Researcher: The target is a NUDIX domain-containing protein from Actinomycetes.

Target sequence: MVRDLVAAVEPHDPQEAAHQAWMLEWIGSGAQLFRLEKPSTPPQHLAVYAILIDEPTRSIMIVDHLLAQAWLFPGGHVDDLEDPRVTALREVAEELQITPGFHPEFGDAPFFVTVTQTRGADSHTDVTLWFVFQADRQAFITPDLREFRDVRWVPIDERAWV

Starting minibinder: MNINDFFLKRQLYVMYLVLKALGYKDDYIFGAFVDVILNYYDENDPEDVKKAIEIAKKYFEEIKEEVEKR

Modeller: Every structure and effect discussed here is predicted, and none rests on a binding measurement.

Researcher: The first round is Phe7→Leu, in the binder's first helix, where the phenylalanine lies against target Leu72 and Thr116. What happens?

Modeller: It ranks higher and becomes the incumbent. Leucine only grazes those residues, but binder Phe6 now reaches target Thr116, and binder Arg10 hydrogen-bonds to target Gln15. The smaller side chain may let its neighbours settle closer.

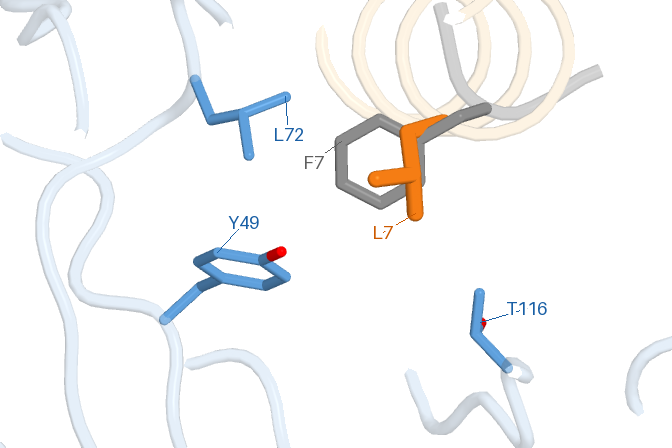
Phe7→Leu near target Tyr49, Leu72 and Thr116, with the old side chain gray, the new one orange and target residues blue. Throughout, dashed lines are the polar contacts of just the one model drawn; the discussion ignores those that don't recur across predictions.

Researcher: What about Gln11→Arg + Tyr13→Phe, in the same helix? Gln11 touches target Leu72, Phe73 and Trp130 and hydrogen-bonds to Phe73's backbone. Tyr13 rests on target Asp13 and Phe112, hydrogen-bonding to the aspartate.

Modeller: The ranking hardly moves, so the incumbent stays. Arginine keeps those neighbours but bonds to target Trp71's backbone instead, while phenylalanine retains the ring contacts without the hydrogen bond. The tyrosine hydroxyl looks dispensable, although the edits could offset each other.

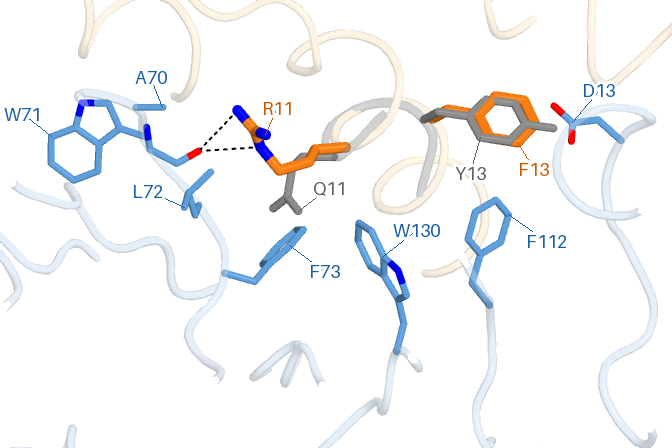
Gln11→Arg + Tyr13→Phe among target Asp13, Trp71, Leu72, Phe73, Phe112 and Trp130.

Researcher: Next is Val18→Asp + Ile53→Ser. Binder Val18 nestles among target Phe106, Phe111 and Val132, and binder Ile53, in the third helix, meets target Trp161.

Modeller: This comes out far behind in the prediction and is dropped. The binder cannot be placed reliably, so its new contacts are unknown. Burying a charge among hydrophobic residues is probably costly, and serine offers tryptophan little nonpolar surface, but neither edit can be blamed alone.

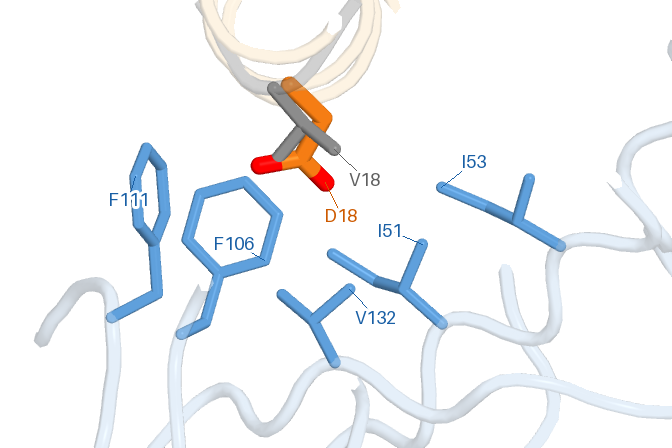
Val18→Asp, overlaid on the incumbent's pose, near target Phe106, Phe111 and Val132.

Researcher: In the second helix, binder Val36 touches target Ile62 and Val154. How does Val36→Ile fare?

Modeller: It ranks about level and is not kept. Isoleucine meets the same residues, so its extra carbon seems to fit without adding anything useful.

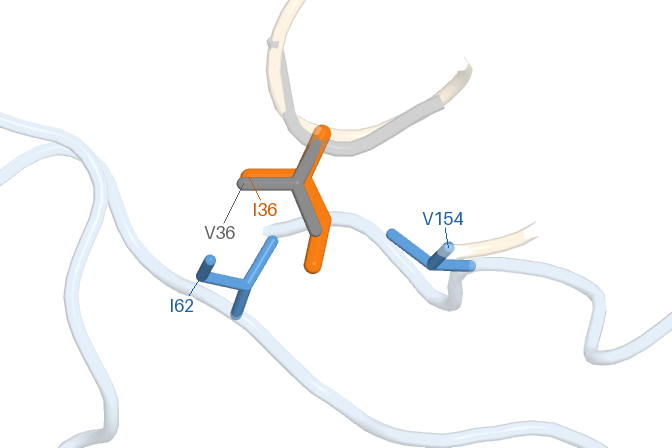
Val36→Ile beside target Ile62 and Val154.

Researcher: And Tyr13→Val, replacing the ring that lies on target Asp13 and Phe112 and bonds to that aspartate?

Modeller: Predicted binding is weaker, so tyrosine stays. Valine reaches only target Phe112. Elsewhere some contacts form, but binder Arg10 loses target Gln15 and binder Val36 loses target Ile62. Since phenylalanine is tolerated in the earlier pair, the missing ring probably matters more than the missing hydroxyl.

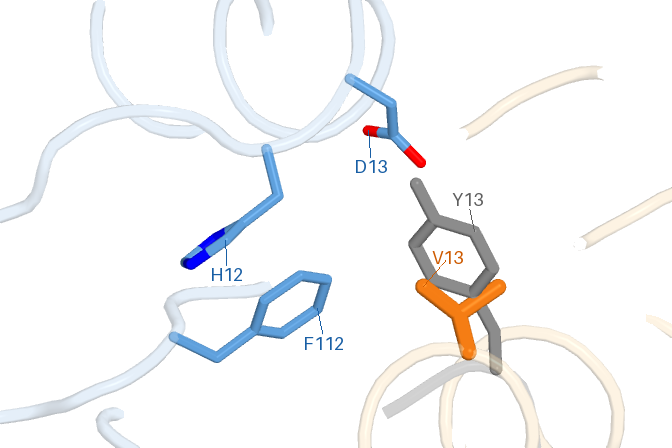
Tyr13→Val near target His12, Asp13 and Phe112.

Researcher: Now Leu22→Met + Asp35→Glu. Leu22, late in the first helix, contacts target Ile53, Glu105 and Phe106. Asp35, in the second, touches target Pro155.

Modeller: The prediction scarcely changes, and the incumbent holds. Methionine trades target Glu105 for Glu55, and the longer glutamate also reaches target Val154 and Trp161. Both sites appear to accept longer side chains, though the added contacts bring no net benefit.

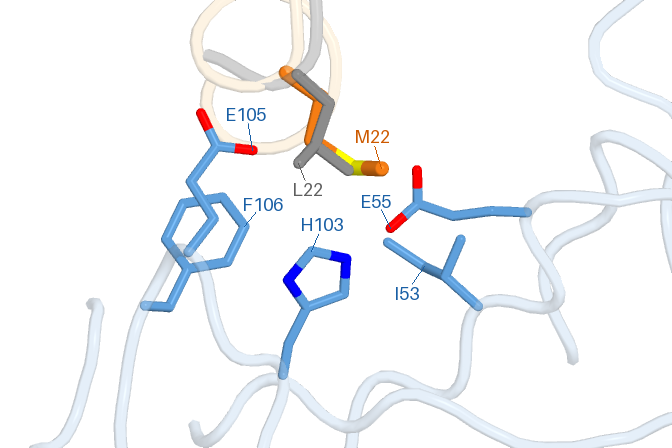
Leu22→Met among target Ile53, Glu55, Glu105 and Phe106.

Researcher: What does Gln11→Ala do? It removes the amide that bonds to target Phe73's backbone and sits by target Leu72 and Trp130.

Modeller: It ranks much the same and is set aside. Alanine hardly reaches those residues, while binder Asp35 gains a salt bridge to target Arg159. Glutamine may contribute little overall, perhaps because its hydrogen bond only repays the cost of leaving water.

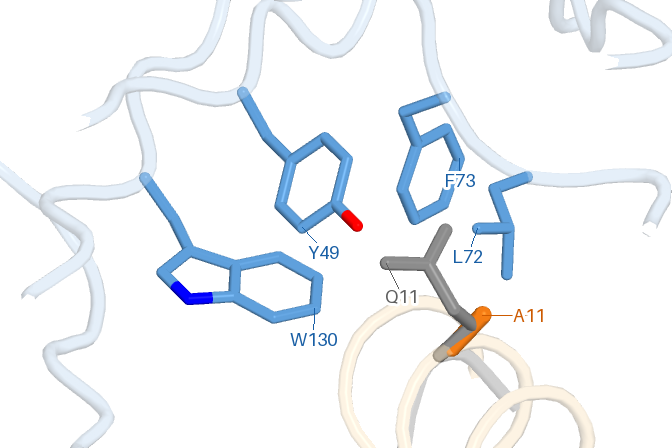
Gln11→Ala near target Tyr49, Leu72, Phe73 and Trp130.

Researcher: How about Val36→Leu, at the valine touching target Ile62 and Val154?

Modeller: Neither design pulls ahead, so valine remains. Leucine keeps only target Ile62, and binder Arg10 switches its hydrogen bonding from target Gln15 to Tyr49 and Thr116. With valine, isoleucine and leucine ranking alike, exact shape seems unimportant here.

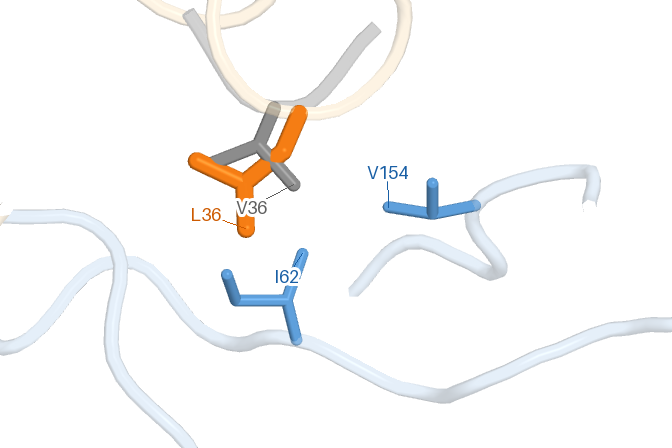
Val36→Leu beside target Ile62 and Val154.

Researcher: Binder Phe6, early in the first helix, leans on target Thr116. What follows from Phe6→Thr?

Modeller: Predicted binding is essentially unchanged, and the edit is left out. Threonine finds no lasting partner, which suggests that the phenylalanine's contact is peripheral.

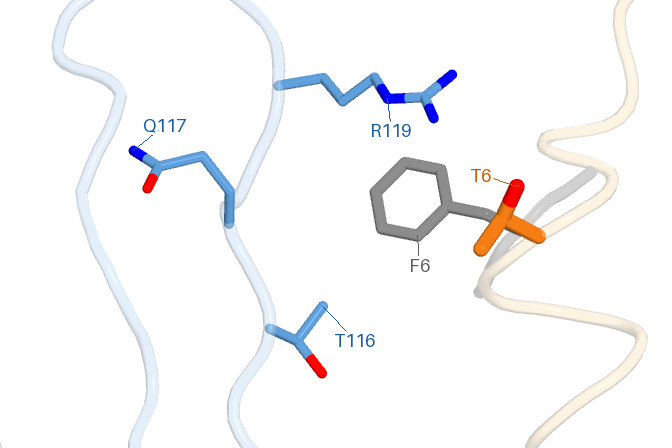
Phe6→Thr near target Thr116, Gln117 and Arg119.

Researcher: Then Gln11→His, where glutamine meets target Leu72, Phe73 and Trp130 and makes that backbone bond?

Modeller: The edit is predicted to boost binding and joins Leu7 in the incumbent. Histidine preserves those interactions and also touches target Tyr49. Binder Arg10 gains a hydrogen bond to target Thr116, and binder Tyr28 one to target Glu158. A flat, polar ring probably fits this aromatic pocket better than glutamine, arginine or alanine.

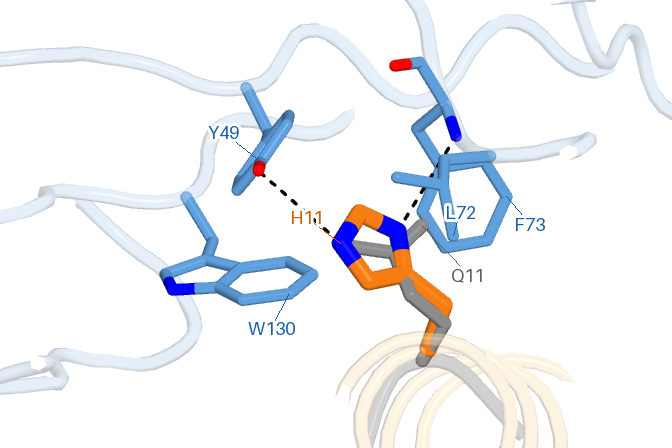
Gln11→His among target Tyr49, Leu72, Phe73 and Trp130.

Researcher: Take His11→Gln + Tyr40→Leu. His11 occupies that pocket, while Tyr40, in the second helix, touches target Ala70 and Trp71 and hydrogen-bonds to the latter's backbone.

Modeller: The pair ranks lower, so the incumbent stands. Glutamine loses target Tyr49 and Phe73, bonding instead to the backbone of target Ala70 and Leu72, and leucine makes no stable contact. Undoing the histidine could explain the drop by itself, leaving the tyrosine's share uncertain.

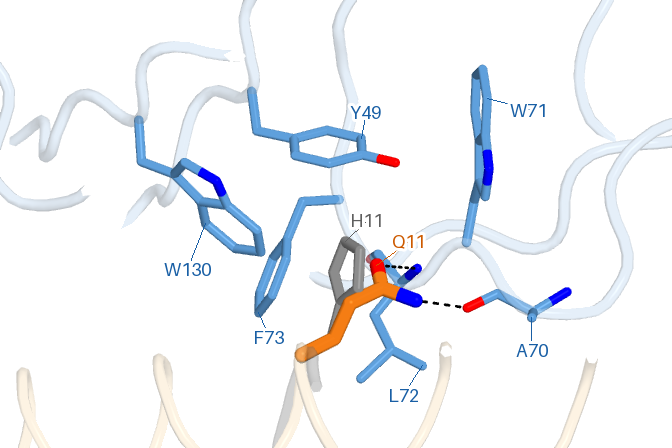
His11→Gln near target Tyr49, Ala70, Trp71, Leu72, Phe73 and Trp130.

Researcher: In the incumbent, binder Asp35 touches target Pro155 and Trp161, hydrogen-bonding to the tryptophan. What of Asp35→Asn?

Modeller: It comes out even and is not adopted. Asparagine leaves target Trp161, sits against target Val154 and Pro155, and bonds to the proline's backbone. One polar contact apparently substitutes for another, with no need for a negative charge.

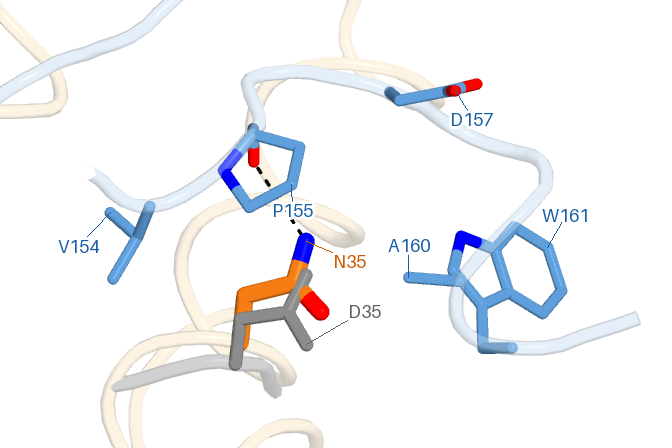
Asp35→Asn near target Val154, Pro155 and Trp161.

Researcher: And Tyr28→Met? This second-helix tyrosine lies along target Ile156, Asp157 and Glu158, bonding to Glu158 and, backbone to backbone, to Asp157.

Modeller: The two rank alike, and tyrosine is retained. Methionine touches target Arg58 and Ile156 and preserves the backbone bond. That bond and some nonpolar cover for target Ile156 may be all this site needs.

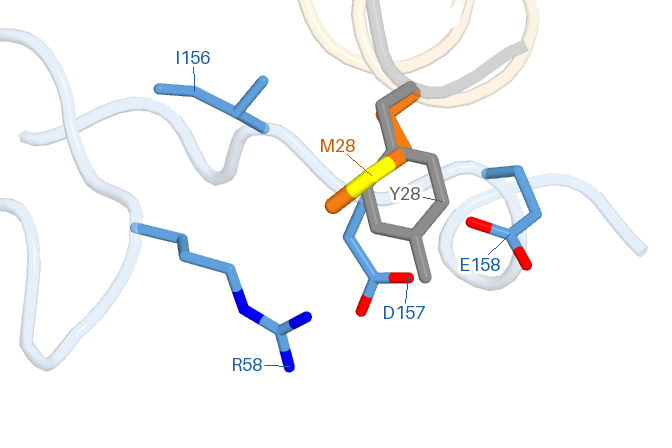
Tyr28→Met near target Arg58, Ile156, Asp157 and Glu158.

Researcher: Met1→Arg + Arg70→Asn changes both ends of the binder. Met1 has no consistent partner, while Arg70 touches target Asp13 and bonds to target His12's backbone.

Modeller: Predicted binding is stronger, and both edits enter the incumbent. Arg1 forms a salt bridge with target Asp64 and touches target Gln69, though it also approaches the like-charged target Arg149. Asn70 keeps the aspartate contact but loses the backbone bond. The salt bridge is a plausible cause, but neither edit appears alone.

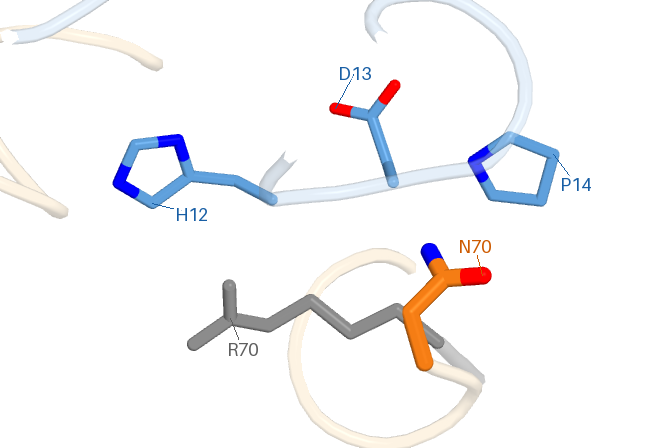
Arg70→Asn beside target His12, Asp13 and Pro14.

Researcher: Binder Val34, in the second helix, rests against target Trp161. How does Val34→Thr compare?

Modeller: It makes no clear difference, so valine stays. Threonine still meets the tryptophan, probably because its branched shape resembles valine's.

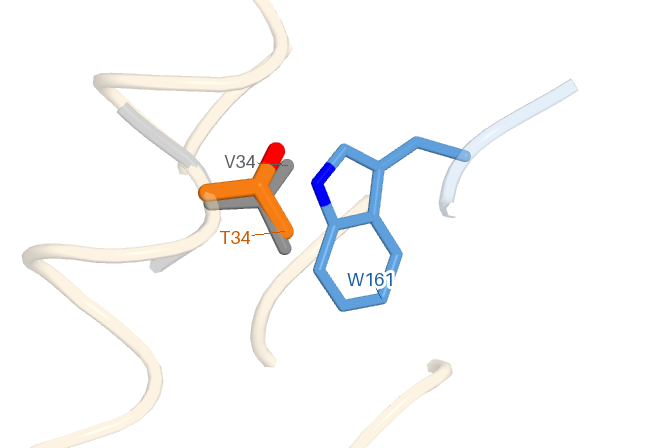
Val34→Thr beside target Trp161.

Researcher: Consider Arg10→His + Val14→Asn, in the first helix. Arg10 touches target Thr114 and Trp130 and bonds to target Thr116. Val14 sits among target Phe111, Phe112 and Trp130.

Modeller: Together they are predicted to diminish binding sharply, and are discarded. Histidine touches arginine's partners without the hydrogen bond, asparagine loses target Phe111, and binder His11 loses a hydrogen bond to target Tyr49. An amide probably suits this hydrophobic patch poorly, but its effect cannot be separated from the arginine's removal.

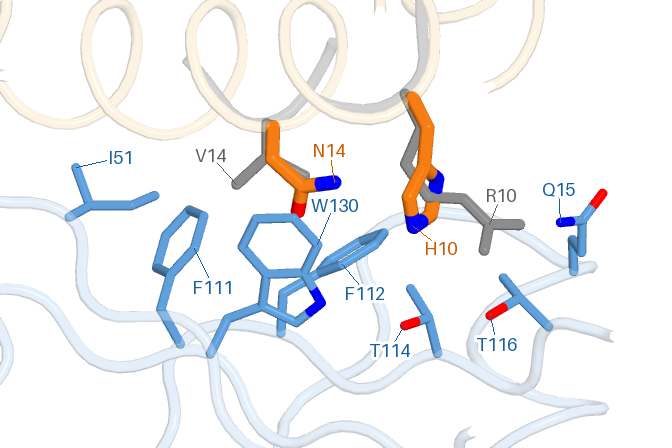
Arg10→His + Val14→Asn among target Phe111, Phe112, Thr114, Thr116 and Trp130.

Researcher: What about Asn70→Ile, where the binder's tail touches target Asp13?

Modeller: It ranks alongside the incumbent, which is kept. Isoleucine contacts target His12 as well as Asp13, but this terminal position seems indifferent to the change in polarity.

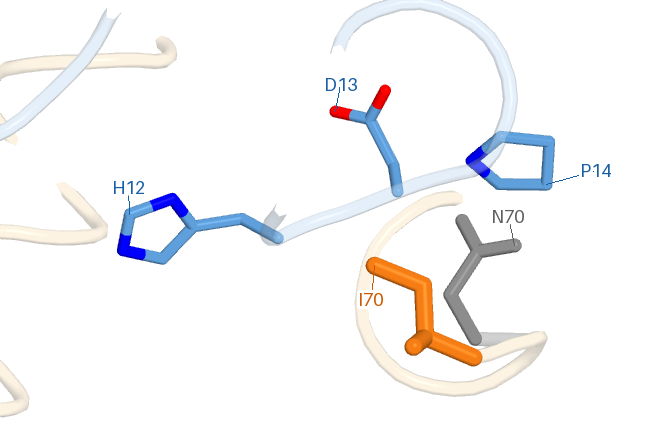
Asn70→Ile beside target His12, Asp13 and Pro14.

Researcher: Which design is best overall?

Modeller: The one carrying Met1→Arg + Phe7→Leu + Gln11→His + Arg70→Asn. It ranks far higher than the start, and its interface is predicted with confidence.

Its sequence: RNINDFLLKRHLYVMYLVLKALGYKDDYIFGAFVDVILNYYDENDPEDVKKAIEIAKKYFEEIKEEVEKN

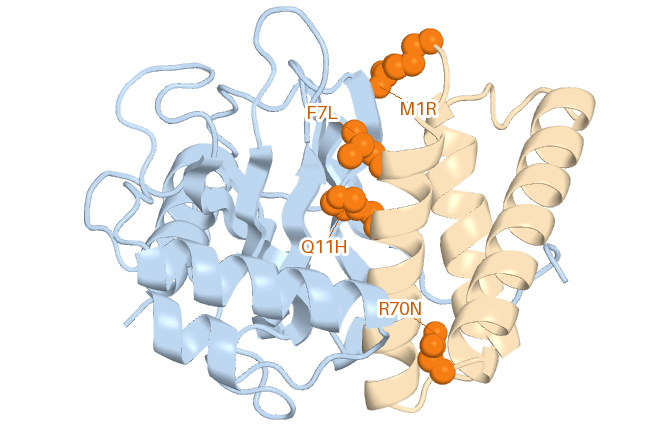
The final complex, with the target pale blue, the binder pale orange and the side chains changed from the start as orange spheres.

Researcher: So what does this target want from a binder?

Modeller: The predictions favor a first helix with nonpolar side chains at 14 and 18, facing the patch formed by target Phe106, Phe111, Phe112 and Trp130. On that helix they prefer leucine to phenylalanine at 7, histidine's polar ring at 11 and an aromatic ring at 13. Binder Arg10 and Tyr40 are prudent to keep, as is the pairing of Arg1 with Asn70, although their individual contributions are unresolved.

The second and third helices cover the target from Val154 to Trp161. Binder positions 28, 34, 35 and 36 tolerate the substitutions tried, without gaining from them. Avoid trading the ring at 13 for a small side chain and, above all, putting charged or polar groups at 14 or 18: both of the largest predicted losses include such an edit, though each comes with a second change.